Researcher: The target is a bacterial acyltransferase: MSNQMRQHLRFRLIHHMRWLRFKRILGYLGPGVYFDRRVELMRYPANIHIGKNVVLKEGARLCACNPHAHIRIGQNTSIGYHTFLFASAGITIGRDCLIAPFVYIVDSDHQARRDRPIHTQPNQARPIVIEDDVWIGAGAKLLKGVRIARGAVIAAGAIVRKDVGPYQIVGGVPARTLGERQ

The starting minibinder is: DDEDFSEEIEEDLDQFEEALELVLKSGSKEAFKAFFEFFVAFVEGSDEEVKEAYRIFQKHTKKLV

Modelled complex:
Amino acid sequence: MSNQMRQHLRFRLIHHMRWLRFKRILGYLGPGVYFDRRVELMRYPANIHIGKNVVLKEGARLCACNPHAHIRIGQNTSIGYHTFLFASAGITIGRDCLIAPFVYIVDSDHQARRDRPIHTQPNQARPIVIEDDVWIGAGAKLLKGVRIARGAVIAAGAIVRKDVGPYQIVGGVPARTLGERQ
Amino acid sequence: DDEDFSEEIEEDLDQFEEALELVLKSGSKEAFKAFFEFFVAFVEGSDEEVKEAYRIFQKHTKKLV
């Protein structure tokens, strides 16, 4: 069964043409994937795997930023407008997820020791894992190494720097538990 | 330059099915050939091939309107 985001989609000729074009460069591309305009697959798209019936809305950017980084997106997941997935180690998103617009998922940051300029300090990357049935609200930011367990909800604008347990609802800056799904 | 190419074509592609309908109604073999060559270039070609095929397709489509 496709997600509710798909029921209002209209597959025009251009959407099939985009599917064919991206099929040639992605590591895996499932059937029925909807690519809105201006979706970008960056750096190492052969390391990006997109499951069936995924929806990528306008301006979404997926970057497998080095030769060993990977992005995997499970079936029926939606990626909202202008959402950024920038993987230096790995970003895995499960099935049936709703990722809202302007979400920032980046699995790396710089060291910031005071004894040298920041730009000379190495990046550190730790994979991000988002399990099935997760809802990430608009403008949320996920920091390196977090695991978002099945059924969790991330409120809009939240900054998530710690793991989130199953069916938990978190929000705020930094994110903290607000409740659980019923 | 690559950004200009992407933006221009993406803006026009929402109307692409309408352009194809005009081509088919016209019976123009030249316009259909231009459409087909753009389709192939878009799927398989280089950015340069897409640009050229798109320019030719636009030229033939404009003649039909």
């Amino acid at each position: 069964m496709s997600n509710q985001m798909r029921q209002h989609l209209r597959f025009r000729l251009i959407h099939h043409m985009r599917w064919l074009r991206f099929k040639r460069i992605l590591g895996y591309l499932g059937p029925g994937v909807y690519f809105d305009r201006r979706v970008e697959l960056m750096r190492y798209p052969a390391n990006i795997h997109i499951g069936k019936n995924v929806v990528l809305k306008e301006g979404a950017r997926l970057c497998a930023c080095n030769p060993h980084a990977h992005i995997r997106i499970g079936q029926n997941t939606s990626i909202g407008y202008h959402t950024f997935l920038f993987a230096s180690a790995g970003i895995t998103i499960g099935r049936d997820c709703l990722i809202a617009p302007f979400v920032y998922i980046v699995d790396s940051d710089h060291q910031a020791r005071r004894d040298r300029p920041i730009h000379t300090q190495p990046n550190q990357a730790r994979p991000i894992v988002i399990e099935d049935d997760v809802w990430i609200g608009a403008g949320a930011k996920l920091l390196k190494g977090v695991r978002i367990a099945r059924g969790a909800v991330i409120a809009a604008g939240a900054i998530v720097r710690k793991d989130v347990g199953p069916y938990q609802i978190v929000g705020g800056v930094p994110a903290r538990t607000l409740g659980e799904r019923q | 330059d690559d950004e200009d190419f992407s933006e221009e074509i993406e803006e026009d592609l929402d109307q692409f099915e309408e352009a194809l309908e005009l081509v088919l109604k016209s019976g123009s073999k030249e316009a259909f050939k231009a459409f087909f060559e753009f389709f192939v270039a878009f799927v398989e070609g280089s950015d340069e091939e897409v640009k050229e095929a798109y320019r030719i397709f636009q030229k033939h489509t404009k003649k039909l309107v």

Every structure and binding effect here is computed rather than measured.

What does L20I+V43D do?

Modeller: It is predicted to bind worse. In the starting binder, V43 on helix 2 rests against target L20, while binder L20 on helix 1 grazes target L13. The variant has no reliable pose, so its contacts are unknown. A charge beside a leucine is plausibly costly, but the two mutations cannot be separated. The start remains the baseline.

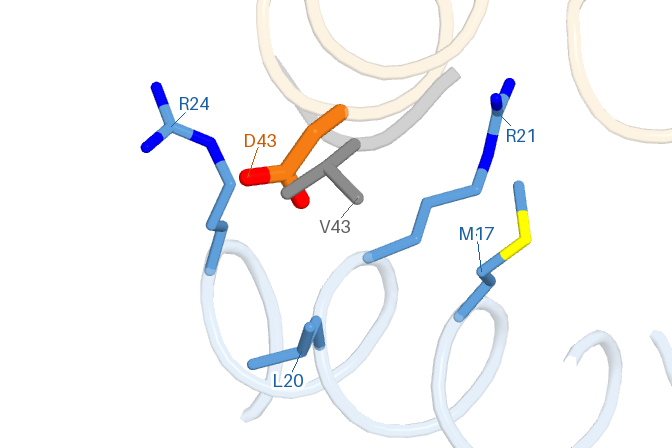
V43D overlaid on the earlier pose near target M17, L20, R21 and R24, with the old side chain gray, the new orange and target residues blue. The close-ups each come from a single predicted structure, whose polar contacts are dashed; the text follows the consensus of the predictions, so the two can differ.

Researcher: And E10R+E17K?

Modeller: That is computed to be unfavorable. On helix 1, binder E10 forms a salt bridge with target R18 and lies against R37. Binder E17 pairs with target R12 and hydrogen-bonds to the backbone of target L13. No dependable pose emerges after the charge reversals, which probably turn attraction to these arginines into repulsion.

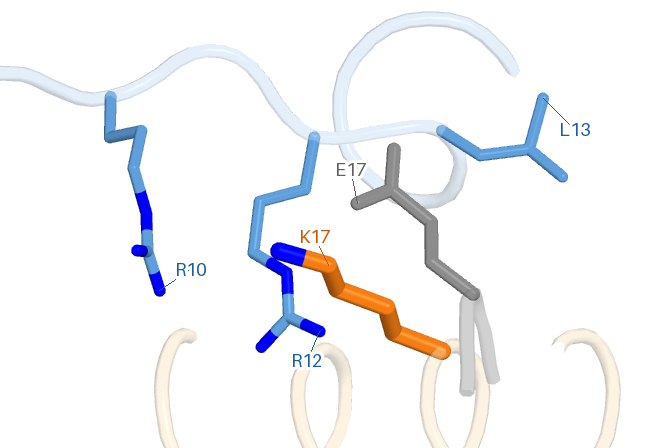
E17K placed on the earlier pose, with target R10, R12 and L13.

Researcher: How does L13M+V43L fare?

Modeller: It gives a predicted loss. Binder L13 originally sits against target I14, and V43 against target L20. Both replacements are hydrophobic, yet this design cannot be placed with confidence. Shape may matter as well as greasiness, though there are no new contacts to check that against.

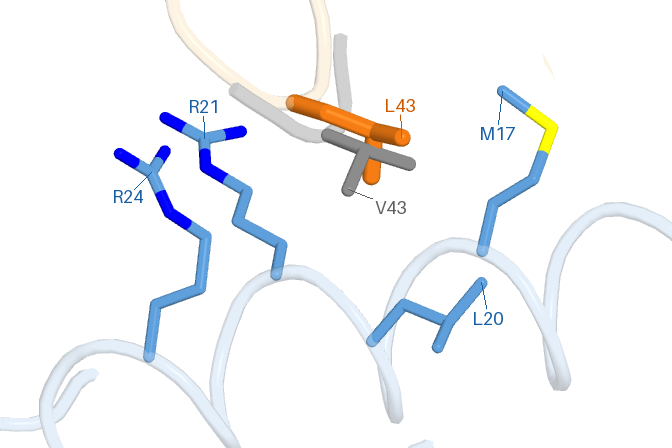
V43L with target M17, L20, R21 and R24.

Researcher: What about E17D+E44M?

Modeller: This design is predicted to bind better and becomes the baseline. The shorter binder D17 still lies against target R12 and L13 and keeps the hydrogen bond to the L13 backbone, although the salt bridge is absent in this pose. On helix 2, M44 touches target R24 more lightly than the glutamate does. These contacts do not explain the gain.

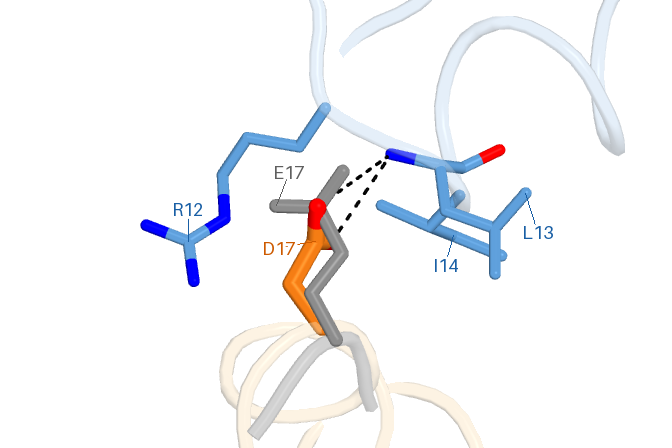
E17D beside target R12, L13 and I14.

Researcher: What happens with F39L+F42Y?

Modeller: A predicted loss, so neither is kept. Both sit on binder helix 2, where L39 still meets target M17. Y42 retains the phenylalanine's contacts with target I14, M17 and R21, including a backbone hydrogen bond to R21, but loses R18. The added hydroxyl may fit poorly, or the smaller leucine may cover the methionine less well.

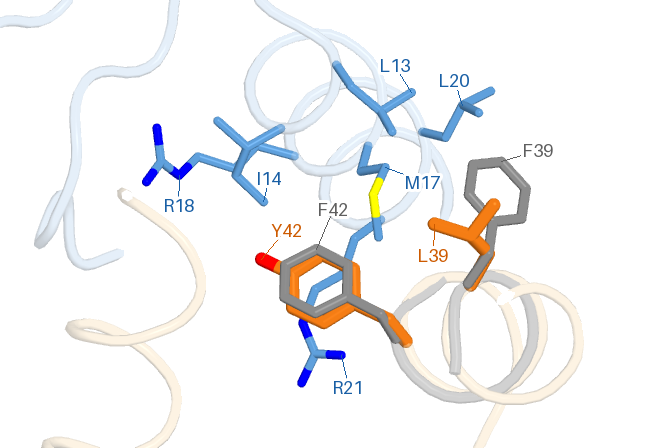
F42Y and F39L among target L13, I14, M17, R18, L20 and R21.

Researcher: And F16L+V50I?

Modeller: It is predicted to bind far better, and both mutations join the baseline. Binder L16 on helix 1 nestles against target L13 and M17, as the phenylalanine does. On helix 3, position 50 only brushes target R21 before and after. Leucine may fit this hydrophobic patch more comfortably, but the partners are unchanged, and neither mutation can take sole credit.

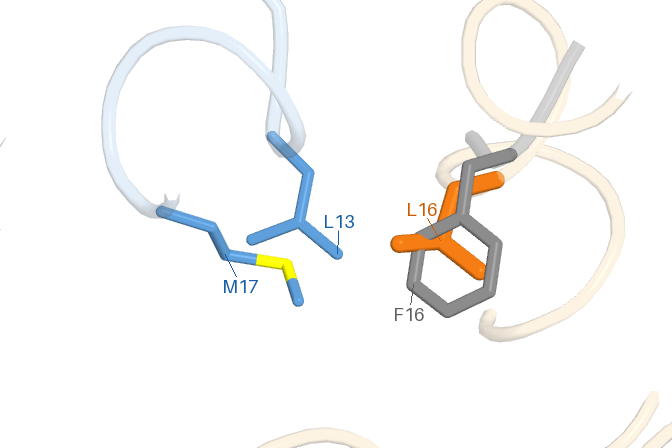
F16L with target L13 and M17.

Researcher: How does E11Y+F39L compare?

Modeller: It is computed to be unfavorable. Binder Y11 on helix 1 leans on target R37, which the glutamate hardly reaches. L39 keeps its contact with target M17, but binder L16 and F38 both lose theirs, and L16 picks up target I14. Thinner packing around M17 may be the cost. Both designs containing F39L fare worse, though neither isolates it.

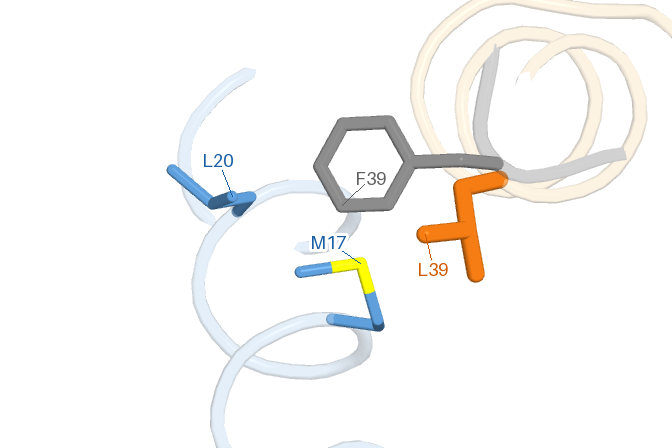
F39L near target M17 and L20.

Researcher: What does D4E+Q15N give?

Modeller: A predicted gain, and the pair is carried forward. Neither original residue has a steady target contact. Now binder E4, in the opening loop, lies near the like-charged target E40, and N15 on helix 1 skims target R12. Neither looks helpful in itself. However, binder F5 gains a backbone hydrogen bond to target R38, and binder E7 a salt bridge with target R37, so the benefit may be indirect.

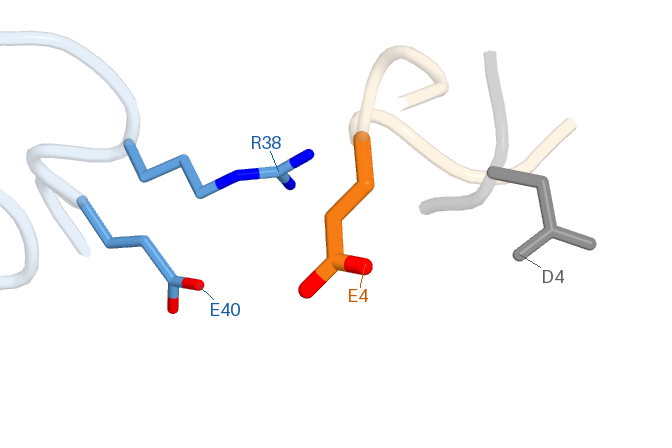
D4E near target R38 and E40, with the old binder overlaid on the new pose.

Researcher: What about L13Y+F39Y?

Modeller: That design is predicted to bind worse. The binder's tyrosines keep the existing partners, target I14 for position 13 and M17 for position 39. Yet the links from binder F5 to target R38 and from binder E7 to target R37 disappear. Bulkier, more polar side chains on the hydrophobic patch may shift the binder enough to loosen its edge.

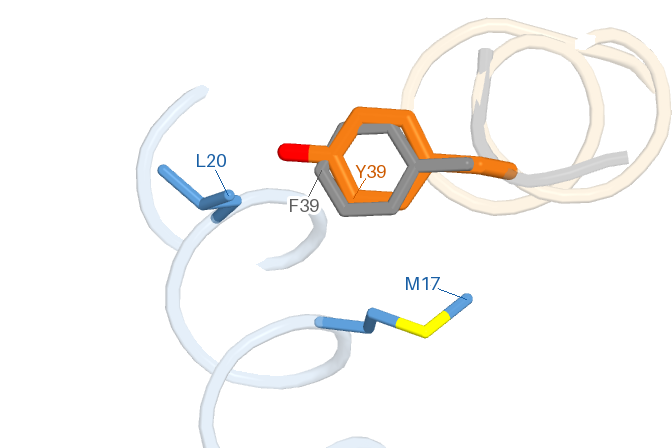
F39Y beside target M17 and L20.

Researcher: And F42V+D47N?

Modeller: The result is a predicted loss. Binder F42 spans target I14, M17, R18 and R21, whereas valine keeps only M17 and the backbone hydrogen bond to R21. On helix 3, neutral N47 gives up the aspartate's salt bridge with target R21. Binder F38 also leaves target M17. Lost packing and lost charge pairing could both contribute.

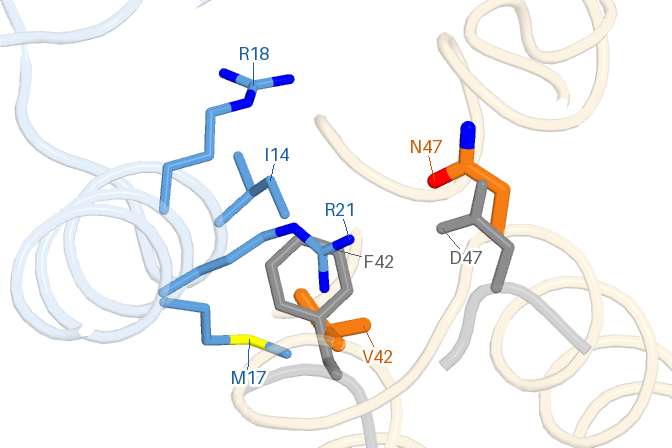
F42V and D47N with target I14, M17, R18 and R21.

Researcher: How does F42V+G45Q fare?

Modeller: It is computed to be strongly unfavorable. Binder V42 shows the same reduced reach. In the loop, Q45 makes a backbone hydrogen bond to target R21, which the glycine only grazes. But binder F5 and V43 lose backbone hydrogen bonds to target R38 and R24 respectively, and binder F38 again leaves target M17. Since the drop exceeds that of the other F42V design, the loop may depend on glycine's flexibility.

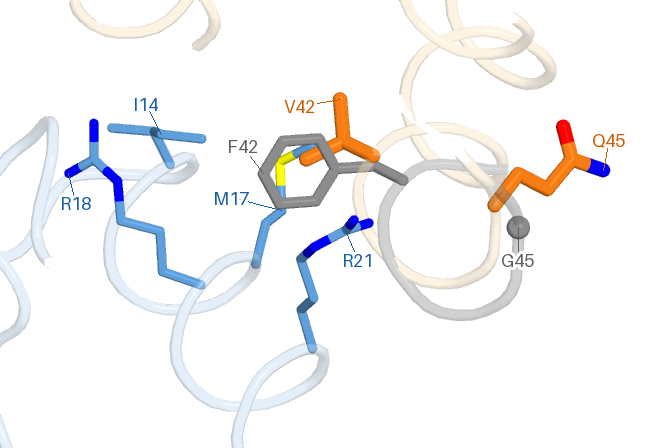
F42V and G45Q with target I14, M17, R18 and R21.

Researcher: What happens with F5D+E11Q?

Modeller: It is predicted to bind worse. Binder D5 has no stable contact, so the backbone hydrogen bond to target R38 goes. Position 11 stays marginal to target R37, while binder E7 loses its salt bridge with that arginine. Even a backbone bond may rely on the side chain to position the loop.

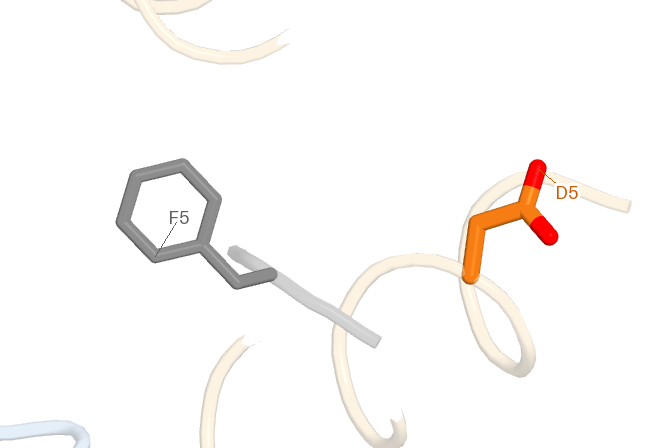
F5D with the old binder overlaid on the new pose and no target residue close enough to draw.

Researcher: And N15G+D17F?

Modeller: A large predicted loss. In the current baseline, binder D17 has both a salt bridge with target R12 and the hydrogen bond to the backbone of target L13. Phenylalanine's side chain can make neither and merely rests on that leucine. Binder G15 loses a light touch on target R12, and the binder's F5 and E7 links vanish. Losing the carboxylate is a likely cause, though glycine may also destabilize helix 1.

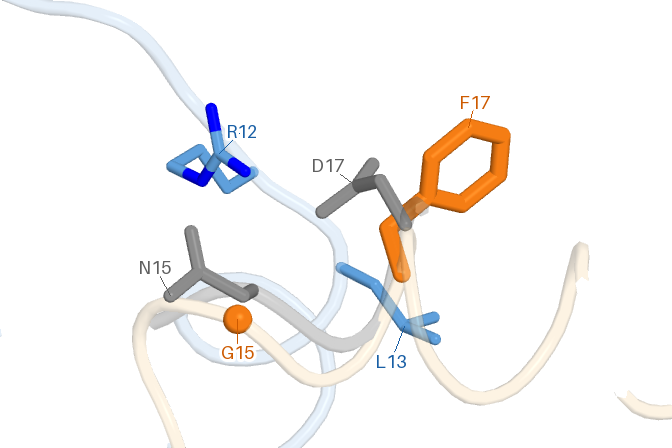
D17F and N15G near target R12 and L13.

Researcher: What does L13I+D14Q do?

Modeller: It is predicted to bind far worse. Binder I13 still meets target I14. Binder D14 on helix 1 makes a backbone hydrogen bond with target R12 and a salt bridge with R37, whereas Q14 only brushes those two and R18. Binder E7 and E10 also lose their hold on target R37, and F5 on target R38. The aspartate appears to organize this polar network.

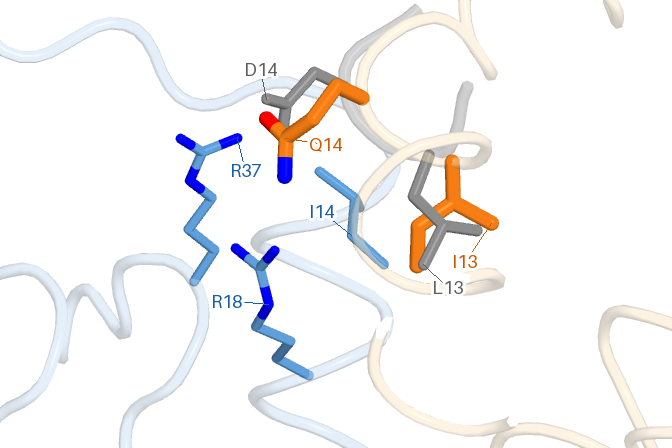
D14Q and L13I with target I14, R18 and R37.

Researcher: What about L13P+D14N?

Modeller: It is computed to be strongly unfavorable. Binder P13 leaves target I14, N14 loses both of the aspartate's bonds, and each just grazes target R12. The binder's F5 and E7 links go too, as does the salt bridge from D17 to target R12. Asparagine is similar in size to aspartate, suggesting that charge matters, but proline may also distort the helix.

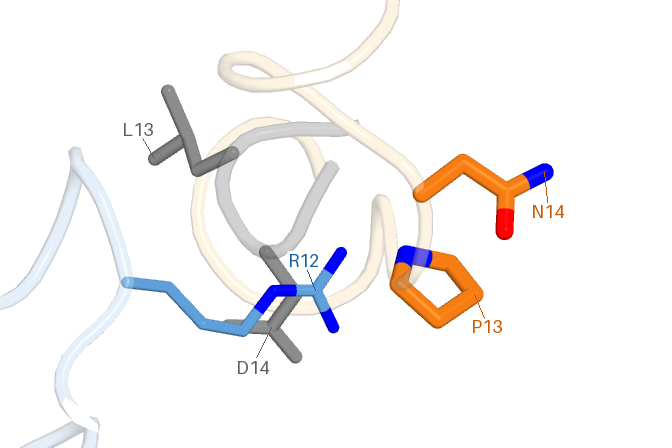
D14N and L13P near target R12, with the old binder overlaid on the new pose.

Researcher: Which design is best overall?

Modeller: The one carrying D4E+Q15N+F16L+E17D+E44M+V50I. It has a confidently modelled interface and is predicted to bind far better than the start.

Its sequence is: DDEEFSEEIEEDLDNLDEALELVLKSGSKEAFKAFFEFFVAFVMGSDEEIKEAYRIFQKHTKKLV

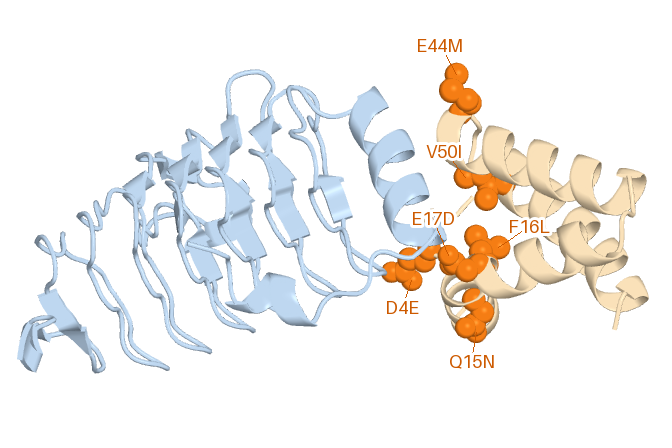
The whole final complex, with the target pale blue, the binder pale orange and side chains that differ from the start as orange spheres.

Researcher: What does this target want from a binder?

Modeller: The predictions favor a hydrophobic center bordered by acids. Binder L13, L16, F35, F38, F39, F42 and V43 cover target L13, I14, M17 and L20. The favored combination has leucines at binder positions 13 and 16, phenylalanines at 39 and 42, and valine at 43, with M44 against target R24.

Around that center, carboxylates meet the target's arginines: binder E7 with R37 and R38, E10 with R18, D14 with R37, D17 and E18 with R12, and D47 with R21. The short aspartates at 14 and 17 look especially valuable, since they also take part in backbone hydrogen bonds.

The predictions disfavor neutralizing or reversing the acids tested in that ring, shrinking binder F42, adding tyrosine or charge to the center, putting proline or glycine in helix 1, and replacing loop residues F5 or G45. Because the mutations come in pairs, each single-position preference remains an inference.